The target is a phosphoesterase from Chloroflexota bacteria. Its binding site here is a helical surface of glycines and hydrophobic side chains, edged by glutamates and a neighboring strand.

Target sequence: MSGIMKIGILSDTHNHLHNLQKAMGVFEREHVDLLVHCGDFTQVETLQWLCEYRLVCAFGNGDFAYGELLGMLKGFQPQNMGGFGCYFELGGKRMGVTHGHIPRILDEMLHSDLDYVFTGHTHRRQNQRIGHTRVINPGALGGTHYQSRSVCILDLETEVPIFEEIQEK

Starting minibinder, 86 residues: MNRDGNGELPFGYTEEQFAVYFVRQLARTHAKITADPASSPRVKRLADRVNRHTSRYLGLGPERKPAALRRIRRLASALFRVKNRE

In silico complex, binder last:
Amino acid sequence: MSGIMKIGILSDTHNHLHNLQKAMGVFEREHVDLLVHCGDFTQVETLQWLCEYRLVCAFGNGDFAYGELLGMLKGFQPQNMGGFGCYFELGGKRMGVTHGHIPRILDEMLHSDLDYVFTGHTHRRQNQRIGHTRVINPGALGGTHYQSRSVCILDLETEVPIFEEIQEK
Amino acid sequence: MNRDGNGELPFGYTEEQFAVYFVRQLARTHAKITADPASSPRVKRLADRVNRHTSRYLGLGPERKPAALRRIRRLASALFRVKNRE
Repeated sequence: MSGIMKIGILSDTHNHLHNLQKAMGVFEREHVDLLVHCGDFTQVETLQWLCEYRLVCAFGNGDFAYGELLGMLKGFQPQNMGGFGCYFELGGKRMGVTHGHIPRILDEMLHSDLDYVFTGHTHRRQNQRIGHTRVINPGALGGTHYQSRSVCILDLETEVPIFEEIQEK
Repeated sequence: MNRDGNGELPFGYTEEQFAVYFVRQLARTHAKITADPASSPRVKRLADRVNRHTSRYLGLGPERKPAALRRIRRLASALFRVKNRE
């Protein structure tokens, strides 16, 4: 009964709702099963846009009202997860998400024998193997502009991360 | 569960405390939607429907809160589904 397990990965939205809307077009097209948000939402409107998805979320250094964010997250779907570091399993893979602004949490995850760690914070795409762990940063949808805006799609069957750039037009 | 040492369900909050955050944020969202000239009449009507339930939530007896919260969740999801597609 398991279907294809696709994860949509996004980060650093900084409440840029126009880019978020375009990113959601990608997630709908790809039929993603779950979203991972790596932090810096930074407001509840980002979560309102994502309300129909199951979410695993990290909170970033810009998420000062994380109690309100978590309230919205759990309110829309009680099984949603949020924290400064979350561990979860999907498709037989062990995973962690943390924003990356708390080095102790990221370091702990990198020493926890995870298959994937999802990060944000830098606003730069990353796909790097560190030991047995693949570290993925999807890039940023808002905030400081270092690269084109992007999200990442990870199909757990192929385990090939695909970055999708967002045209801001 | 989180492995970051925080241990409890997120940040030590109870389920009711999260429900209160949700309900209060929906009330703030209703005010924003009502004040926004770009909001369609349909979105405003759905927001009003959500607000009728959220405005009563804190005054409900504990036995009525679970069903009320499920209804609020359903209505809020419908509101944002409509709003997001407009």

All structures and binding outcomes below were computed, and none was measured experimentally.

At the start, the binder's first helix lay along the target's Gly67 to Phe76, its third helix reached the target's Gln48, Glu52 and Phe76, and its N-terminal strands and loop lay near the target's Leu70, Phe84 and Tyr87. Each variant was built on the best design so far and compared with it, and only improvements were carried forward.

The first variant was Arg3→Lys + Phe18→His. Arg3 had rested on the target's Tyr87 and hydrogen-bonded to its Ser112, while Phe18, in the first helix, had covered the target's Leu70 and Gly71. The pair was predicted to impair binding severely, and the binder could no longer be placed reliably. A polar histidine may suit that nonpolar patch poorly, although neither mutation was tested alone.

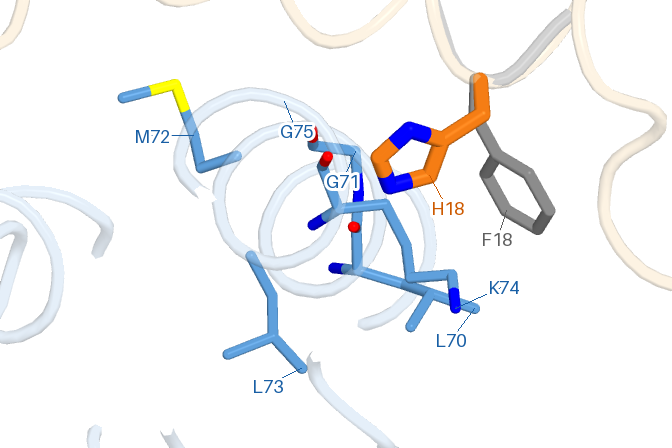
Phe18→His overlaid on the earlier pose, with the old side chain gray, the new one orange and target residues Leu70 to Gly75 blue. The close-ups each come from a single predicted structure, whose polar contacts are dashed; the text follows the consensus of the predictions, so the two can differ.

Phe22→Leu + Gln25→His changed the first helix, where Phe22 had touched the target's Met72, Gly75 and Phe76, and Gln25 its Val44 and Met72. This variant was far less likely to bind, by the model, and its placement was uncertain. Glycine leaves a flat stretch of backbone exposed, which a ring may cover better than leucine does, but the histidine could equally have been responsible.

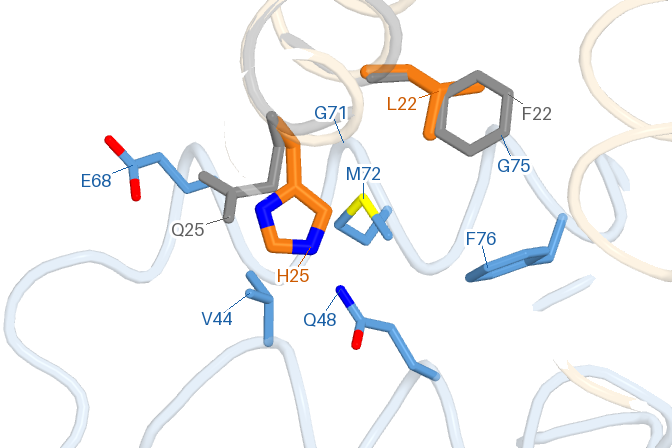
Phe22→Leu + Gln25→His overlaid on the earlier pose, near target Val44, Met72, Gly75 and Phe76.

Phe11→Tyr added a hydroxyl to a loop residue nestled among the target's Phe59, Tyr66, Leu70, Gly83 and Phe84. It was predicted to be harmless but brought no gain. Tyr11 held no lasting contact, and the binder's Pro10 left the target's Leu70, suggesting that this loop contributed less than its snug fit implied.

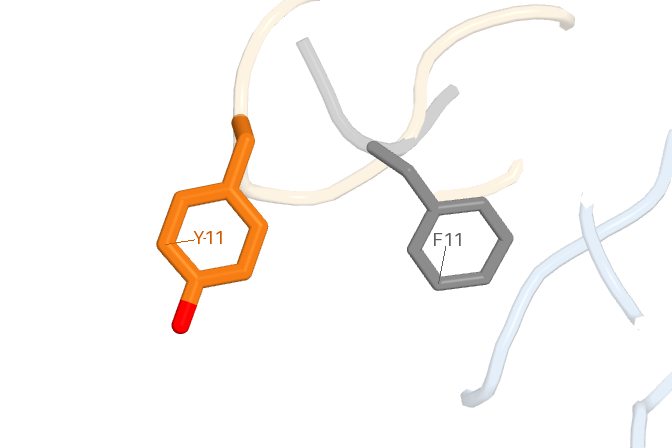
Phe11→Tyr, with the old binder overlaid on the new pose.

Gln25→Phe replaced the polar side chain lying against the target's Val44 and Met72. It was predicted to strengthen binding and was kept. The ring retained both neighbors and added the target's Gln48, plausibly giving a largely hydrophobic spot a better partner. The binder also shifted: its Glu8 gained a backbone hydrogen bond with target Phe84 and a salt bridge with target Arg104, while its Thr29 lost a hydrogen bond to target Gln48. The benefit therefore need not have been purely local.

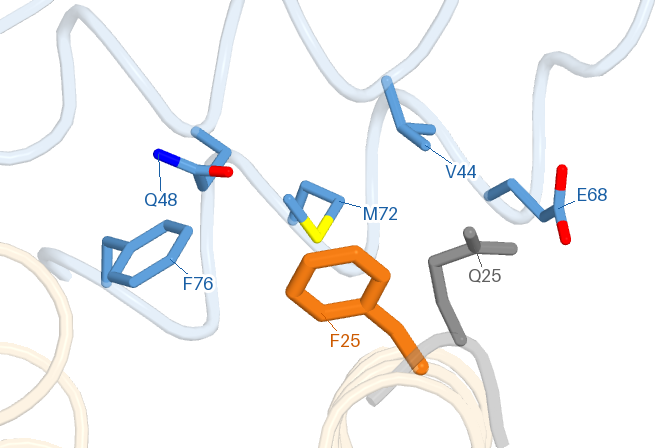
Gln25→Phe among target Val44, Gln48, Glu68, Met72 and Phe76.

In Leu9→Lys + Phe25→Met, the second-strand leucine had touched the target's Phe59 and Leu70, and the ring its Val44, Gln48 and Met72. The variant underperformed in silico. Lys9 found no stable partner, Met25 kept only target Val44 and Met72, and the binder moved, giving up both new interactions of its Glu8. Lost packing at either position could explain the decline.

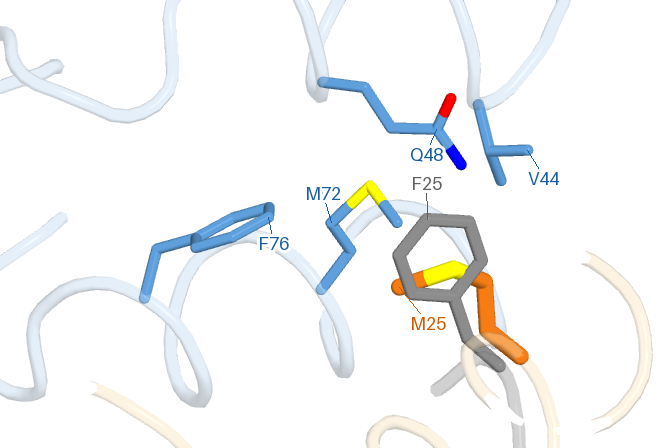
Phe25→Met beside target Val44, Gln48, Met72 and Phe76.

Leu9→Asn + Phe22→Tyr altered the same leucine, along with the ring then lying on the target's Gly75 and Phe76. Binding was predicted to weaken greatly. Asn9 settled on nothing and the binder's Glu8 again lost those interactions, whereas Tyr22 kept both neighbors. The cause may have been a loosened strand or the cost of burying a hydroxyl.

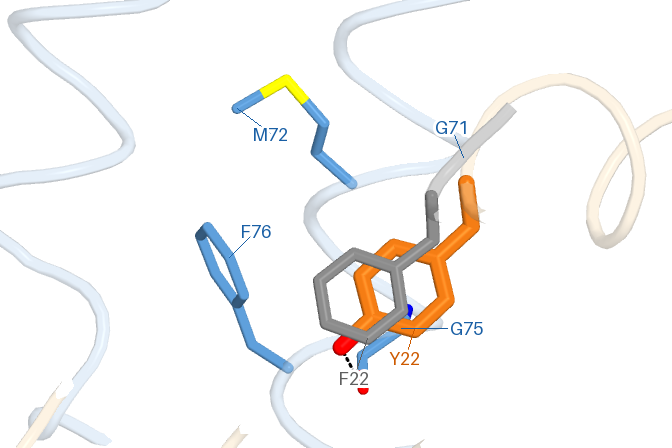
Phe22→Tyr facing target Gly71, Met72, Gly75 and Phe76.

Tyr21→Gln + Phe25→Val removed two rings from the first helix, one on the target's Gly67 and Glu68, the other on its Val44, Gln48 and Met72. The pair was predicted to improve binding and became the best design so far. Gln21 kept the tyrosine's partners, and Val25 met the target's Val44, Glu68 and Met72. In a shifted pose, the binder's Thr29 and Asn84 regained hydrogen bonds to target Gln48 and the Trp49 backbone, though its Glu8 let go of target Phe84 and Arg104. Smaller side chains may have let the helices seat more comfortably.

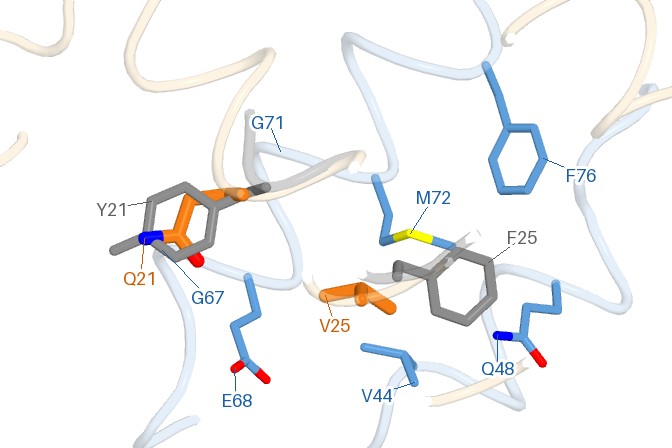
Tyr21→Gln + Phe25→Val near target Val44, Gly67, Glu68 and Met72.

Asp4→Glu + Arg73→Phe involved a first-strand residue with no regular partner and a third-helix arginine that had hydrogen-bonded to the target's Gly75 backbone while lying on its Phe76 and Pro78. The combination was predicted to be very harmful, and no dependable complex emerged. A phenylalanine side chain cannot donate that hydrogen bond, making it the likelier, though unproven, cause.

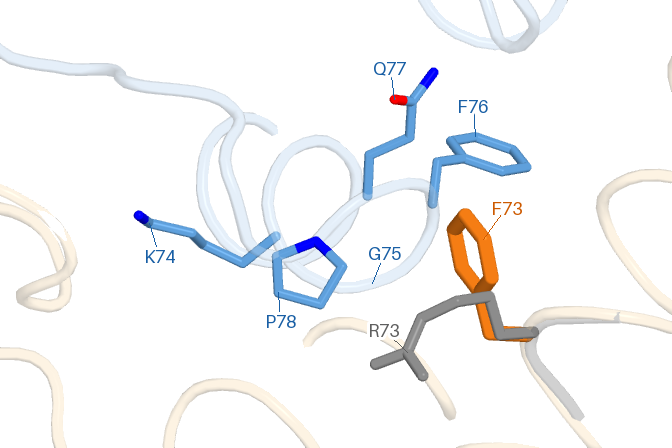
Arg73→Phe overlaid on the earlier pose, beside target Lys74 to Pro78.

Ser77→Ile enlarged a third-helix residue that had only grazed the target's Phe76. It outperformed the best design so far in silico and was carried forward. Ile77 pressed against the target's Cys51 and Phe76, probably filling a nonpolar gap that serine left open. This apparently outweighed losing the hydrogen bond from the binder's Asn84 to the target's Trp49 backbone.

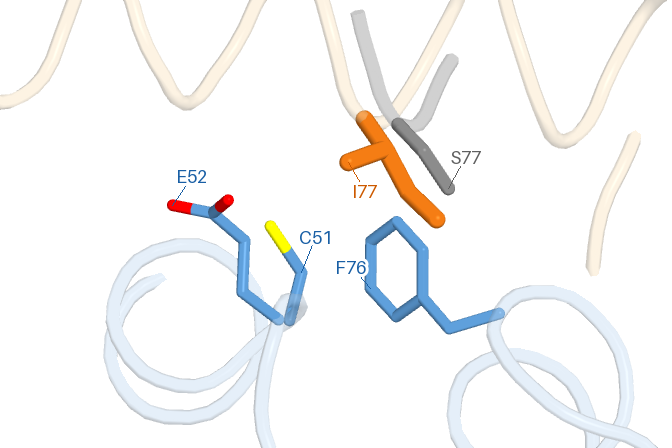
Ser77→Ile with target Cys51, Glu52 and Phe76.

Next came Pro10→His + Phe18→Leu. Pro10, in the second strand, had brushed the target's Tyr66, and Phe18 had covered its Leu70, Gly71 and Lys74. The variant was more likely to bind, by the model, and both mutations were kept. Leu18 preserved the ring's contacts and His10 reached target Leu70. The binder's Gly7 also paired backbone to backbone with target Tyr87, and its Glu8 formed a salt bridge with target Lys74, although its Ile77 left target Cys51. Removing proline may have freed the strand to pair, but the credit cannot be divided between the mutations.

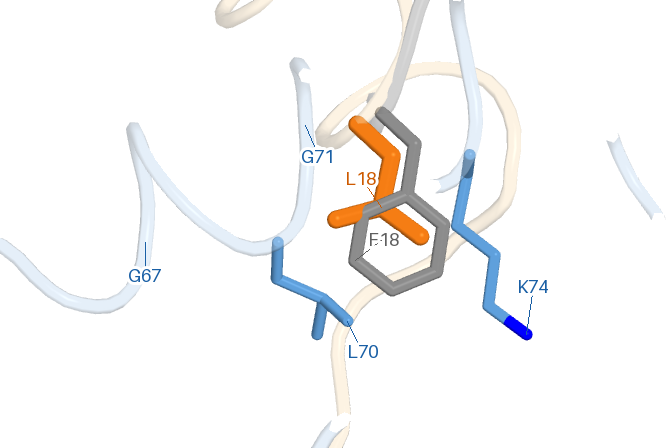
Phe18→Leu against target Gly67, Leu70, Gly71 and Lys74.

Arg3→Glu + Lys32→Ala replaced the arginine on the target's Tyr87 and a first-helix lysine that had formed a salt bridge with its Glu45. Predicted binding was about the same, so neither was adopted. Both contacts vanished, while the binder's Met1 took over target Tyr87 and its Asn6 hydrogen-bonded to the target's Glu89 backbone. The lost interactions were presumably minor or compensated.

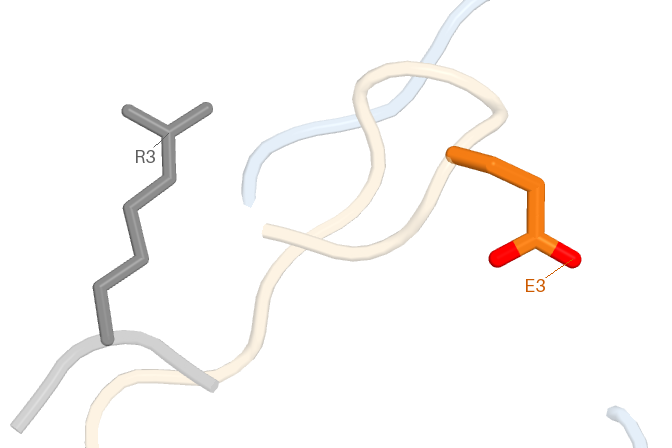
Arg3→Glu, with the old binder superimposed on the new pose.

His10→Tyr + Arg73→Thr changed the histidine on the target's Leu70 and the arginine spanning its Gly75, Phe76 and Pro78. The pair was predicted to impair binding. Tyr10 only skimmed target Leu70. Thr73 kept the backbone hydrogen bond and the contact with target Phe76 but missed Pro78, and the binder's Arg81 stopped resting against target Glu52. Thinner packing at either mutated site may have been the cost.

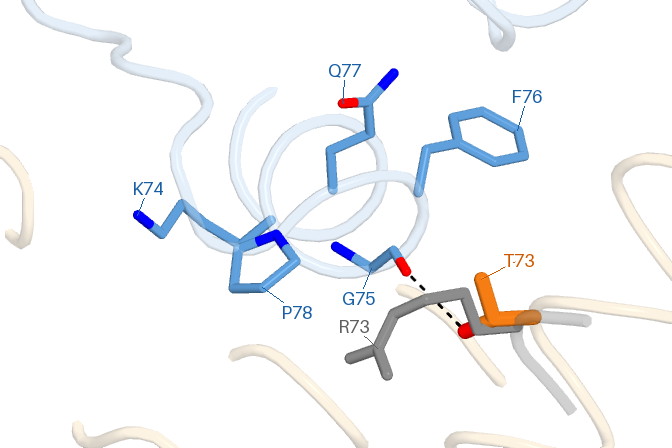
Arg73→Thr alongside target Lys74 to Pro78.

Gln21→Glu put a negative charge where glutamine had touched the target's Gly67 and Glu68. It made little difference in silico and was not kept. Glu21 held both contacts despite the like charge nearby, and the binder's Tyr13 gained target Leu70. Surrounding water may have softened the repulsion.

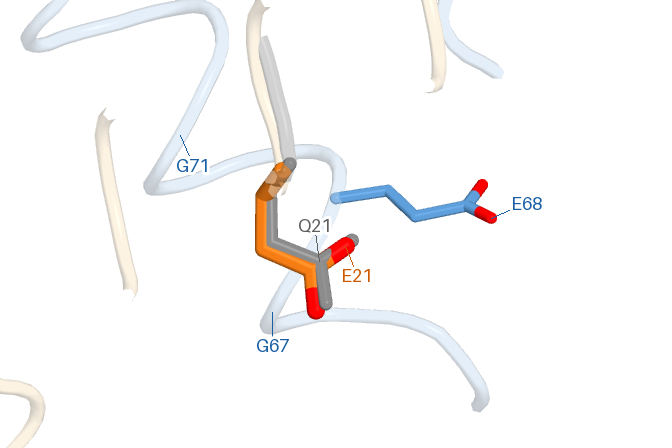
Gln21→Glu near target Gly67, Glu68 and Gly71.

Phe11→Gly removed the loop side chain that by then leaned on the target's Phe84. The mutation was predicted to be harmless, without being helpful. Gly11 made only glancing contact with target Tyr66, again suggesting that the ring was dispensable.

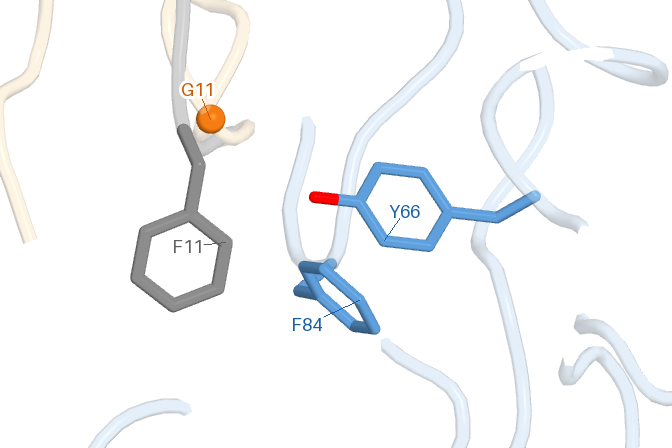
Phe11→Gly with target Tyr66 and Phe84.

Phe11→Leu exchanged that same ring on the target's Phe84 for a branched hydrophobic side chain. The variant was about as likely to bind, by the model, and Phe11 stayed. Leu11 lay against target Tyr66 instead, seemingly an even trade at a tolerant position.

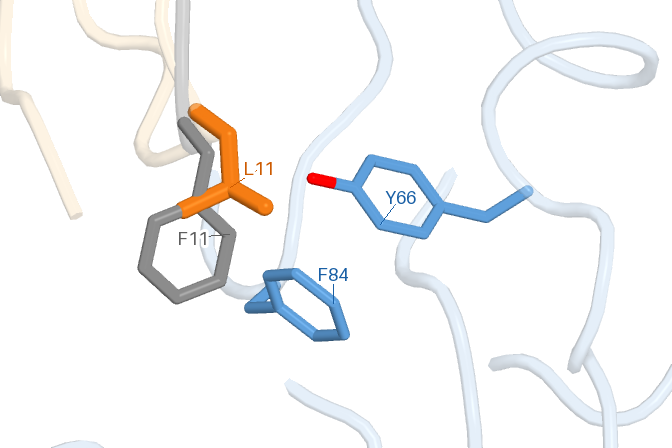
Phe11→Leu with target Tyr66 and Phe84.

Leu9→Ser shortened a strand residue that, in this pose, made backbone hydrogen bonds with the target's Phe84 and Gly85 and touched its Gly85 and Ile105. Predicted binding was essentially unchanged, and leucine was retained. Ser9 paired with the backbone of target Gly82, and the binder's Asn6 replaced its Gly7 opposite target Tyr87. The strand appeared to compensate by sliding, which is plausible because backbone pairing requires no particular side chain.

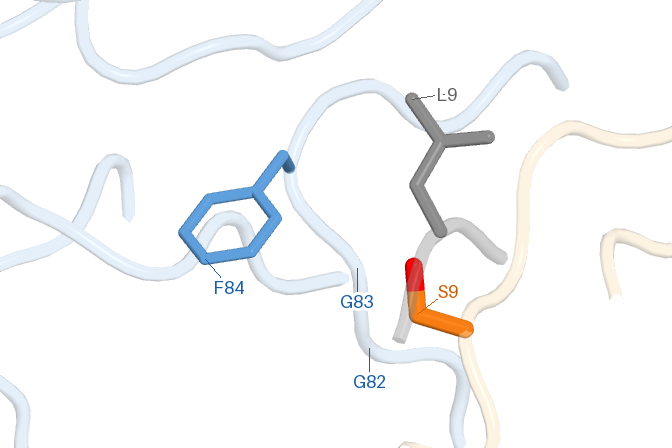
Leu9→Ser near target Gly82, Gly83 and Phe84, with the old binder overlaid on the new pose.

In Met1→Asn + Arg73→Trp, the N-terminal methionine had touched the target's Phe84 and Ile105, and the arginine its Gly75, Phe76 and Pro78. The variant was predicted to weaken binding sharply. Asn1 had no lasting partner, and Trp73 lay on target Gly75 and Pro78 without the hydrogen bond or the Phe76 contact. Those losses at position 73 would fit the earlier replacements there, though losing methionine may also have mattered.

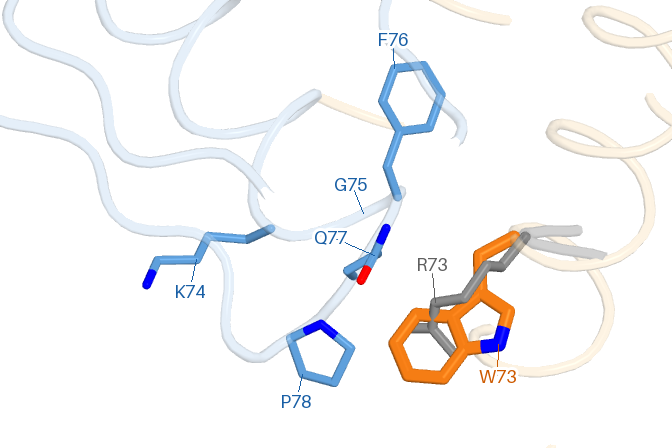
Arg73→Trp beside target Lys74 to Pro78.

The best design overall carried Pro10→His + Phe18→Leu + Tyr21→Gln + Gln25→Val + Ser77→Ile. It far outperformed the start in silico, and its interface was predicted with confidence.

Final sequence: MNRDGNGELHFGYTEEQLAVQFVRVLARTHAKITADPASSPRVKRLADRVNRHTSRYLGLGPERKPAALRRIRRLAIALFRVKNRE

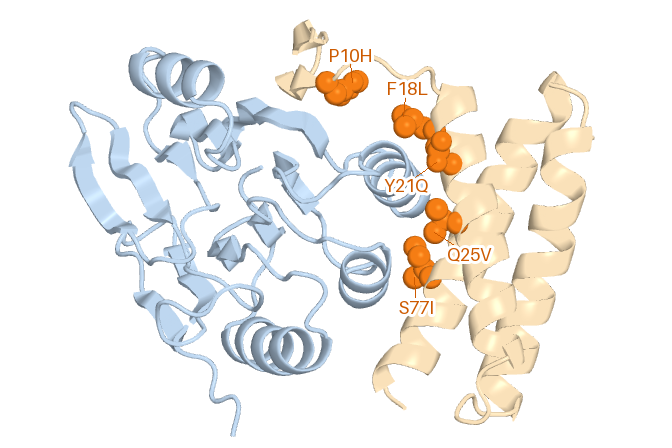
The whole final complex, with the target pale blue, the binder pale orange and side chains that differ from the start as orange spheres.

Against this target, the predictions favored a nonpolar binder face spread over two helices: Leu18 on the target's Leu70 and Gly71, Phe22 on its Met72, Gly75 and Phe76, Val25 on its Val44 and Met72, and Ile77 and Phe80 on its Phe76. The clearest evidence came from single mutations that made binder positions 25 and 77 hydrophobic. Bulk was not always needed, since leucine served at 18, glutamine at 21 and valine at 25. The predictions also favored keeping the binder's Arg73, which combined a hydrogen bond to the target's backbone with a long reach across its Phe76 and Pro78.

Around this core, the binder's Arg28, Lys32 and Arg81 met target glutamates, though Lys32 appeared expendable, and its second strand paired with the target's backbone. Binder position 11 tolerated every replacement tried, and position 9 accepted serine. The binder changes to avoid, each seen only alongside another mutation, were histidine at 18 or 25, methionine at 25, leucine or tyrosine at 22, lysine or asparagine at 9, and threonine or especially an aromatic ring at 73.